# Side-chain edits to a minibinder against a PepSY domain-containing protein

Target, a PepSY domain-containing protein from Planctomycetota: MSDKCTDERKNINIAQVPAVVKAAIEKETAGCTIKKIVKKEADGKTCYAVECVKNGVEKKLKFTEEGSIVTDKGEKPKSGAGTSCC

Starting binder, 93 residues: SEEVEAVAKEVIEQIEKDEGIKLTLVSREKVINPEDGITFYFFYLKSDNGKNYVLVIKVRDGKIIQVKAYADDYFYIFWRDDNGTLRFKLISN

Structure prediction before any mutation:
């Protein structure tokens, strides 16, 4: 079987995200109402998934712990060393 | 703007005093939101104990309408009282 990726998800308060992530969220979700923030940790990588609503439309964004937008171009086989976090 | 820079300096000094740290400006960013006409000024800061802070100042119609400073486990909200004195409140989980 392939390697294990233990995905731990925790709903968190905005106060609990890193400062640079807070700023990135505010910049990228300006005008949105934030509904949920989930901290994801796997294999030493941490990211923050943000769910928000703007004009009744749901938006989902993911940020690295450095405040960068995580952009996935489809699911990759595990053999690749990806920068995505769980 | 000169007013935003002056407020940023004052807020930074207040955080340095409140926490007993030194903050160094790493970079700046200005973002204009066309939907509501709010301009965001970001000041990215690093402390002498290695922590990141981000000061965010929002401006609408040439007036500062919000001042926040983000830390890793909390953030500040700043405002001026009726006497023009800078006040702040720390928000944590």
């Amino acid at each position: 079987m392939s390697d294990k990726c233990t995905d731990e998800r925790k709903n968190i308060n905005i106060a609990q995200v890193p400062a640079v992530v807070k700023a990135a969220i505010e910049k990228e979700t300006a005008g949105c109402t934030i509904k949920k923030i989930v901290k994801k940790e796997a294999d030493g990588k941490t990211c923050y998934a943000v769910e928000c609503v703007k004009n009744g439309v749901e938006k989902k964004l993911k940020f690295t712990e450095e405040g960068s937008i995580v952009t996935d171009k489809g699911e990759k086989p595990k053999s690749g060393a990806g920068t995505s976090c769980c | 703007s000169e007013e935003v820079e002056a407020v940023a300096k004052e807020v930074i000094e207040q955080i340095e005093k409140d926490e007993g740290i030194k903050l160094t400006l790493v970079s700046r960013e200005k973002v204009i939101n066309p939907e509501d006409g709010i301009t965001f000024y970001f000041f990215y800061l690093k402390s002498d104990n290695g922590k990141n802070y981000v000061l965010v100042i929002k401006v609408r119609d040439g007036k500062i309408i919000q001042v926040k400073a983000y830390a890793d486990d909390y953030f500040y909200i700043f405002w001026r009282d009726d006497n023009g004195t800078l006040r702040f409140k720390l928000i944590s989980n």

The site centred on a helical stretch of the target, from Ile14 to Lys27, and extended to Ala30, Gly31 and the strand residue Lys54. The binder faced it with several strands and their connecting loops. All structures and the effects of all edits were computed, not measured. Each step was compared with the baseline, the best design up to that point.

## Charged contacts and the loop at binder residues 71–74

Step 1 introduced Phe40→Leu/Val54→Ala/Asp72→Leu/Asp73→Leu. Phe40 had rested on target Glu26 and Ala30, and Val54 on target Ala19, Val20 and Ala23. Asp72 had hydrogen-bonded to target Ala19 and Lys22, while Asp73 was peripheral. Predicted binding was sharply reduced, and no reliable complex emerged. Packing and polar contacts may both have suffered.

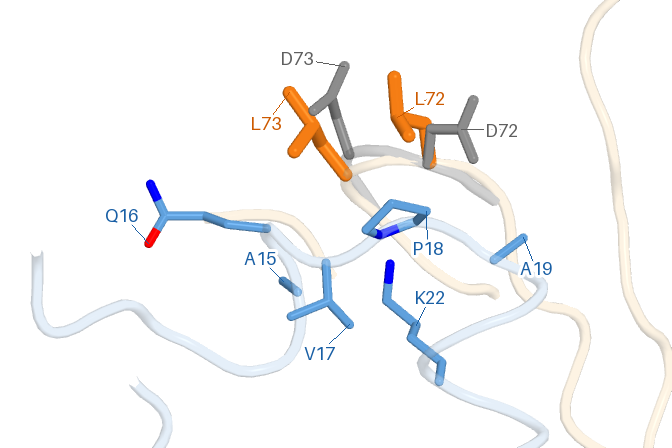
Asp72→Leu/Asp73→Leu overlaid on the baseline pose near target Pro18, Ala19 and Lys22, with old side chains gray, new ones orange and target residues blue. Only one of the repeated predictions is pictured each time, with dashes for its possible hydrogen bonds; a bond that most other predictions lack is treated as absent in the text.

Glu35→Lys/Lys58→Ile/Ala71→Arg/Asp73→Asn followed in step 2. Glu35 and Lys58 had formed salt bridges with target Lys54 and Glu26, respectively, and Ala71's backbone had bonded to target Lys22. The variant underperformed badly in silico, with no dependable placement. It probably sacrificed both bridges while bringing positive charge toward target lysines.

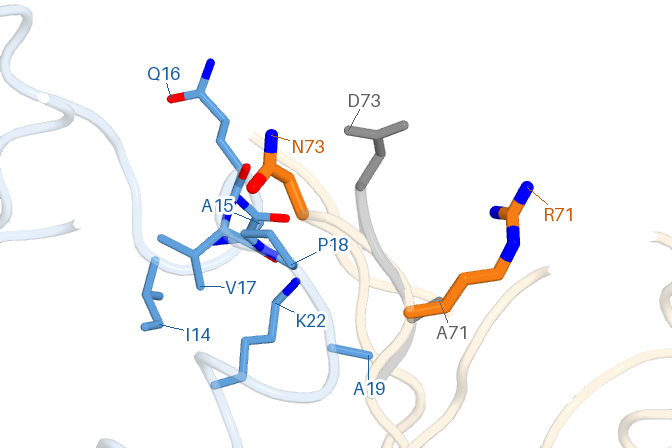
Ala71→Arg/Asp73→Asn overlaid on the baseline pose near target Ala15, Ala19 and Lys22.

Step 3 combined Glu29→Arg/Asn33→Leu/Gln66→Arg. Only Glu29 had made a substantial contact, a salt bridge with target Lys27. Predicted binding fell steeply and the pose became uncertain, plausibly because charge reversal turned attraction into repulsion.

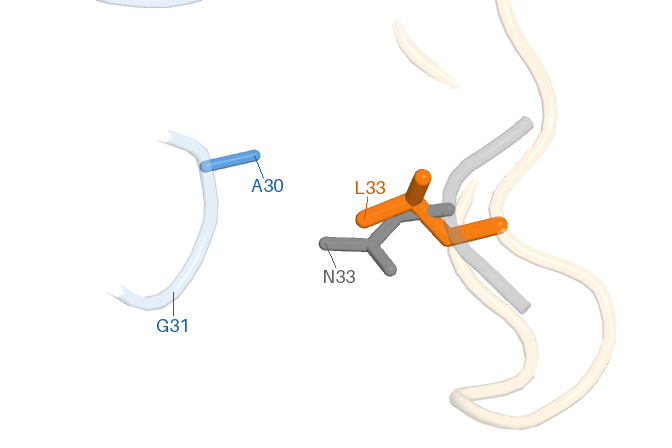
Asn33→Leu overlaid on the baseline pose beside target Ala30 and Gly31.

In step 4, Glu29→Trp/Glu35→Gln/Tyr53→Asn/Asp72→Ala replaced the acids facing target Lys27, Lys54 and Ala19, plus a tyrosine that grazed target Ala19. The design greatly underperformed in silico and could not be placed reliably. Removing three carboxylates likely made a poor match for this lysine-rich surface.

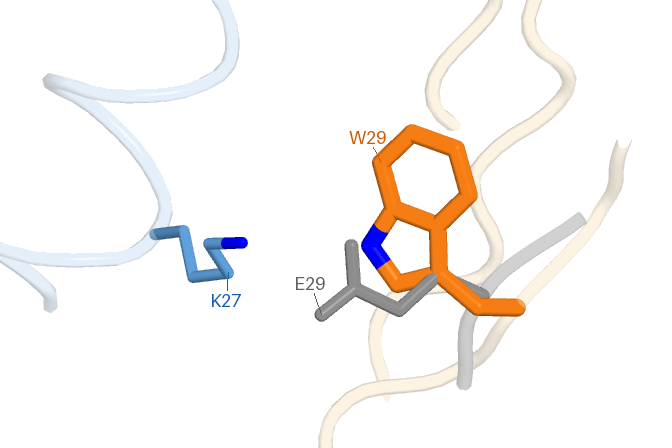
Glu29→Trp overlaid on the baseline pose beside target Lys27.

## The binder's C-terminus

Step 5 made Asp73→Ser/Ser92→Asn/Asn93→Gly. Asp73 and Ser92 had only brushed target Ala15, and Asn93 had leaned on target Gln16. Predicted binding was essentially unchanged, and the baseline was retained. Gly93 merely skimmed target Asn13 and Ala15, and the backbone bond from Asp72 to target Lys22 disappeared. These contacts appeared to matter little.

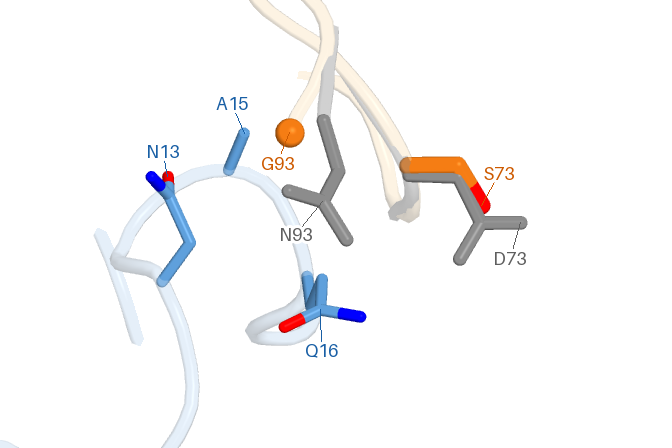
Asn93→Gly/Asp73→Ser near target Asn13, Ala15 and Gln16.

## The face of the target helix

Step 6 tested Asn52→Phe/Tyr70→Met/Ala71→Asp. Asn52 had touched target Val20, and Ala71 target Lys22. Tyr70 had covered target Ala19, Lys22 and Ala23 and hydrogen-bonded to target Glu26. Predicted binding was greatly reduced, leaving the complex unresolved. Methionine offered neither the ring nor the hydroxyl, one possible cause.

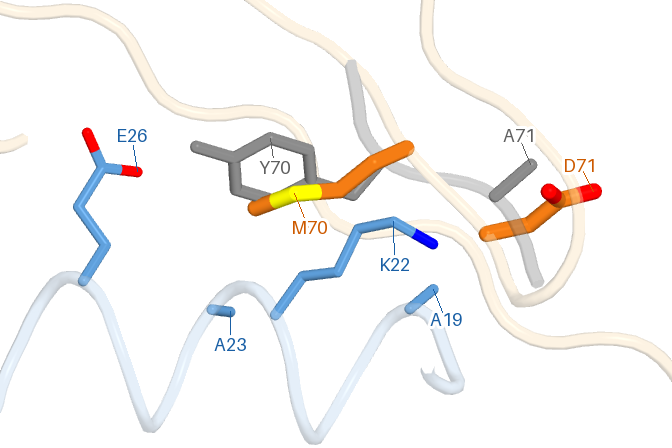
Tyr70→Met/Ala71→Asp overlaid on the baseline pose near target Ala19, Lys22, Ala23 and Glu26.

Asn52→Arg/Tyr70→Phe/Ala71→Phe/Asp72→Leu, in step 7, altered the same positions and the aspartate bonded to target Ala19. It fell far below the baseline in silico, without a credible pose. Although a ring remained at position 70, the side-chain bonds to target Glu26 and Ala19 were presumably lost.

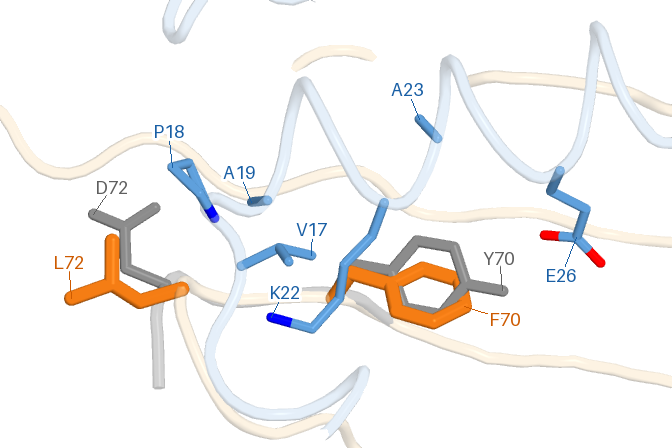
Tyr70→Phe/Asp72→Leu overlaid on the baseline pose near target Pro18, Ala19, Lys22 and Glu26.

Step 8 comprised Lys30→Glu/Val54→Ala/Lys58→Arg/Arg87→Lys. Val54 had sat against the target helix and Lys58 had paired with target Glu26, whereas the other two had no persistent contact. Predicted binding dropped heavily, and the placement was unreliable. Since arginine preserved the charge at position 58, the shortened side chain at 54 was a likelier cause.

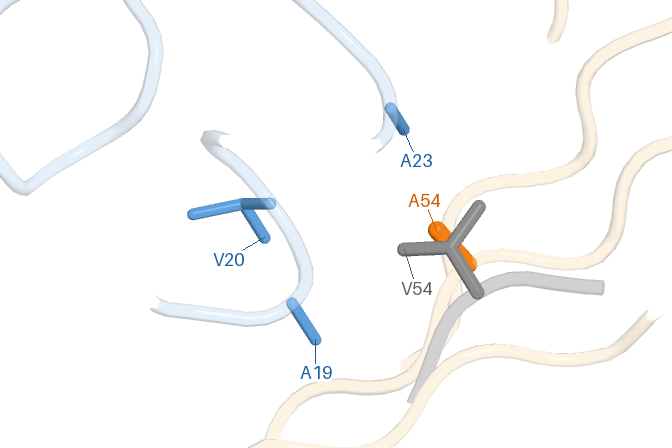
Val54→Ala beside target Ala19, Val20 and Ala23.

Step 9 applied Phe42→Tyr/Asn52→Glu/Tyr53→Leu/Tyr70→Phe. Phe42 had lain against target Ala23 and Lys27, next to the helix contacts of Asn52 and Tyr70 and the marginal Tyr53. The variant markedly underperformed in silico and yielded no trustworthy complex. A charge beside hydrophobic target Val20, or the missing hydroxyl at position 70, could have contributed.

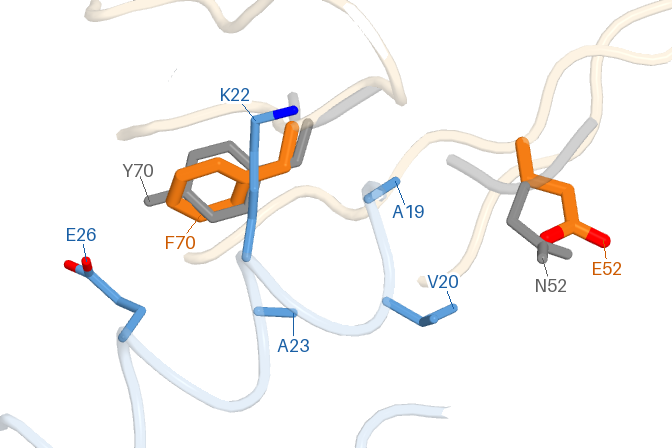
Tyr70→Phe/Asn52→Glu near target Ala19, Val20, Ala23 and Glu26.

With Glu35→Arg/Lys58→Asn/Tyr70→His, step 10 changed the partner of target Lys54 and two partners of target Glu26. Predicted binding was much reduced and the pose was ill-defined. Neither original salt bridge could persist, and histidine may have been too short to replace tyrosine.

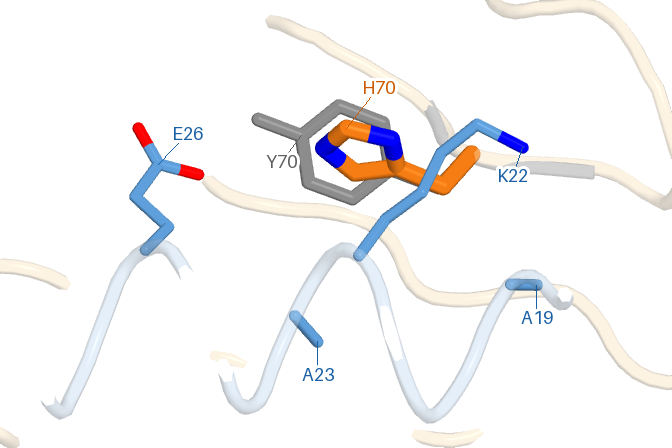
Tyr70→His overlaid on the baseline pose near target Ala19, Lys22, Ala23 and Glu26.

## Target Glu26, Lys27 and the surrounding rim

Step 11 introduced Phe40→Glu/Asn52→Leu/Lys58→Leu/Gln66→Arg. Phe40, Lys58 and, faintly, Gln66 had bordered target Glu26, while Asn52 had met target Val20. The design severely underperformed in silico, with no settled orientation. Target Glu26 had lost its counter-charge and gained an acidic neighbour, a probably unfavorable exchange.

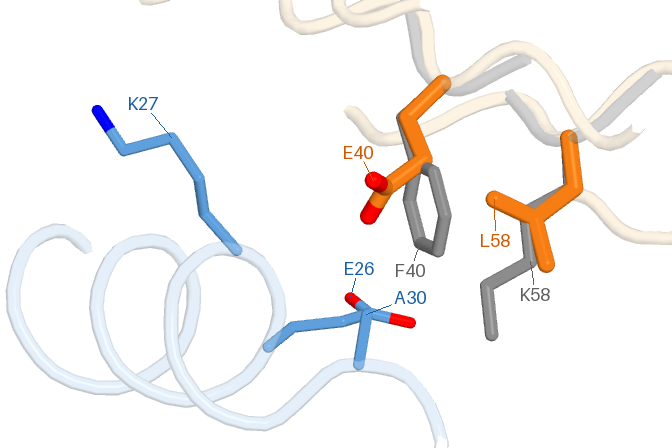
Phe40→Glu/Lys58→Leu overlaid on the baseline pose near target Glu26, Lys27 and Ala30.

In step 12, Glu35→Gln/Phe40→Pro/Tyr74→Glu/Asn93→Pro replaced residues contacting target Lys54, Ala30, Ala15 and Gln16, respectively. A large reduction in predicted binding followed, and no convincing pose was found. Proline lacks a backbone NH and may have distorted the strand at position 40, while glutamine could not form a salt bridge.

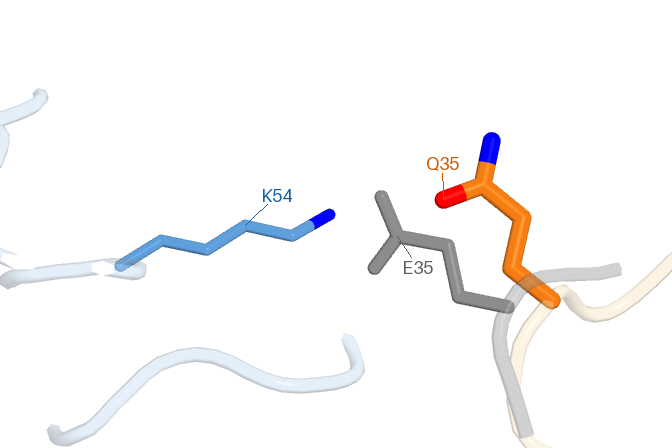
Glu35→Gln overlaid on the baseline pose beside target Lys54.

Step 13 made Glu29→Val/Ala71→Phe/Phe75→Leu, at positions that had met target Lys27, Lys22 and Ala15, respectively. Predicted binding was again strongly reduced, and the arrangement was uncertain. The lost charge pair or added bulk in the loop might have been responsible.

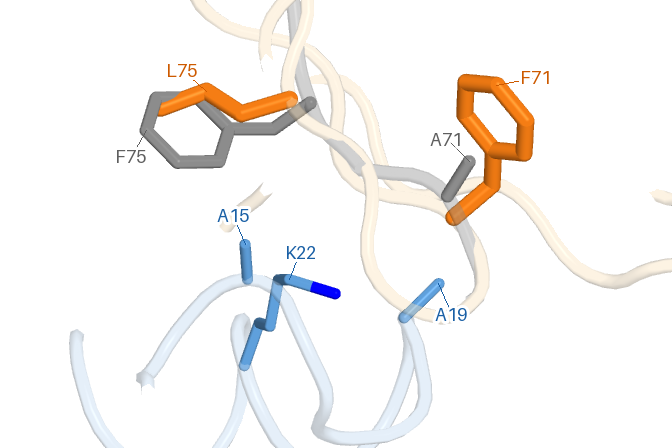
Ala71→Phe/Phe75→Leu overlaid on the baseline pose near target Ala15, Ala19 and Lys22.

Step 14 combined Asp36→Tyr/Phe40→Met/Lys58→Arg/Asp73→Asn. Asp36 had made no lasting contact, Phe40 and Lys58 had flanked target Glu26, and Asp73 had grazed target Ala15 and Lys22. This variant outperformed the baseline in silico and replaced it.

Tyr36 reached target Gly31 and Lys54, Met40 spanned target Glu26, Lys27 and Ala30, and Arg58 kept the salt bridge. Binder Val56 gained contact with target Glu26, while Asn93 left target Gln16. Broader packing with intact charge pairs probably helped, although no edit was isolated. The result also suggested that Arg58 and Asn73 had not, by themselves, caused the losses in steps 8 and 2.

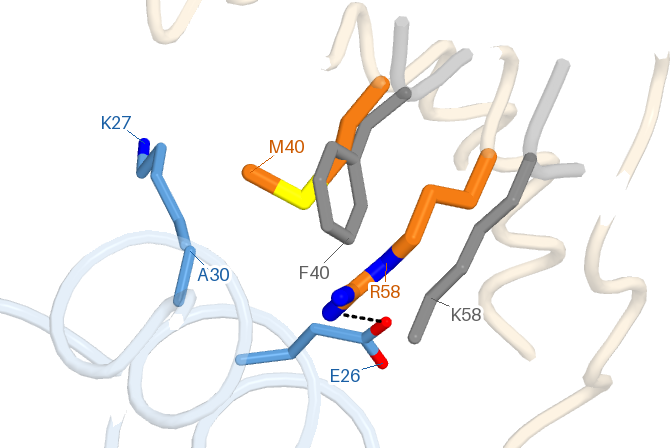
Phe40→Met/Lys58→Arg near target Glu26, Lys27 and Ala30.

Step 15 applied Glu29→Ala/Glu35→Pro/Tyr53→Phe/Tyr74→Arg. The glutamates had paired with target Lys27 and Lys54, Tyr53 had brushed target Ala19, and Tyr74 had shared a backbone hydrogen bond with target Ala15. The design underperformed by a wide margin in silico and lacked a reliable pose, consistent with the removal of both charge pairs.

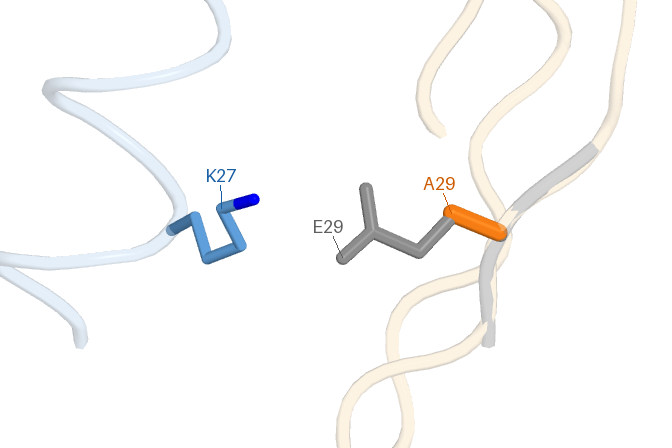
Glu29→Ala overlaid on the baseline pose beside target Lys27.

## The end of the target helix and the central contacts

Asn33→Tyr/Tyr36→Phe/Tyr53→Trp made up step 16. Asn33 and Tyr53 had only skimmed target Ala30 and Ala19, respectively, and Tyr36 had lain on target Gly31 and Lys54. Predicted binding improved, and this design became the baseline.

Tyr33 hydrogen-bonded to the backbone of target Lys27 and joined Phe36 against target Ala30, with Phe36 also covering target Gly31. Trp53 remained marginal. Phe75 gained contact with target Lys22, while Val56 and Tyr70 stopped packing against target Glu26. Small target residues left the backbone accessible here, which likely suited flat rings, though the edits' contributions could not be separated.

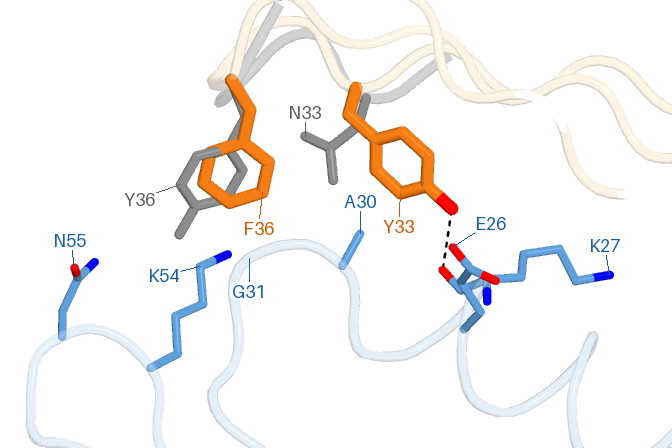
Tyr36→Phe/Asn33→Tyr near target Lys27, Ala30, Gly31 and Lys54.

Step 17 tested Phe42→Gln/Val54→Leu/Tyr70→Phe/Phe75→Met. The first three residues had converged on target Ala23, and Phe75 had touched target Ala15 and Lys22. Predicted binding was substantially reduced, so the baseline stood. The binder adopted a different pose in which none of the four held a stable contact, suggesting that the central fit had been disrupted.

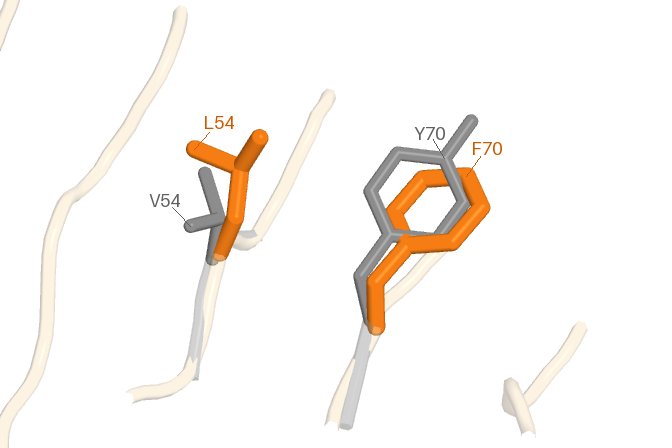
Tyr70→Phe/Val54→Leu, with the baseline binder overlaid on the new pose and no target residue near enough to be drawn.

## The resulting interface

The best design came from step 16. It carried Asn33→Tyr/Asp36→Phe/Phe40→Met/Tyr53→Trp/Lys58→Arg/Asp73→Asn, outperformed the starting binder in silico and had a confidently predicted interface.

Its sequence: SEEVEAVAKEVIEQIEKDEGIKLTLVSREKVIYPEFGITMYFFYLKSDNGKNWVLVIRVRDGKIIQVKAYADNYFYIFWRDDNGTLRFKLISN

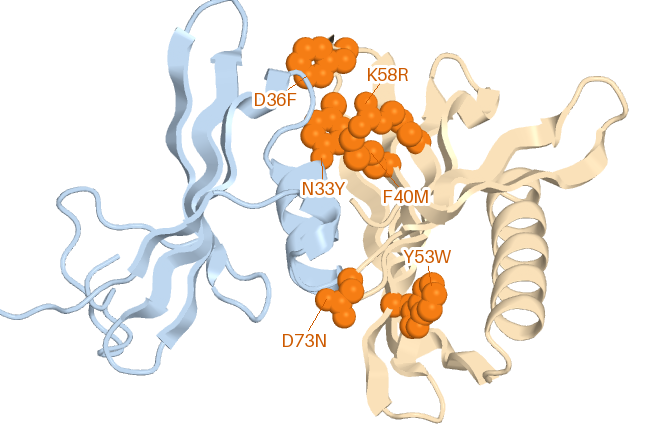
The final complex, with the target pale blue, the binder pale orange and side chains differing from the start as orange spheres.

Because edits always came in groups, preferences at individual positions remained inferences. The predictions favored a closely fitted, largely hydrophobic centre: binder Phe42, Val54 and Tyr70 around target Ala23, with Asn52 beside target Val20 and Tyr70's hydroxyl bonded to target Glu26. Around it they favored complementary charges, with binder Glu29 facing target Lys27, Glu35 facing target Lys54, and arginine or lysine at position 58 facing target Glu26.

Near the start of the helix, the better designs kept binder Ala71, Asp72 and Tyr74 for hydrogen bonds and Phe75 for packing. At its other end, aromatic residues at binder positions 33 and 36, alongside Met40, accompanied the predicted gains. Binder positions 73, 92 and 93 appeared tolerant. The predictions argued against neutralizing or reversing the paired charges, resizing Val54, replacing Tyr70 or Asp72, enlarging Ala71, and placing an acid or proline at position 40.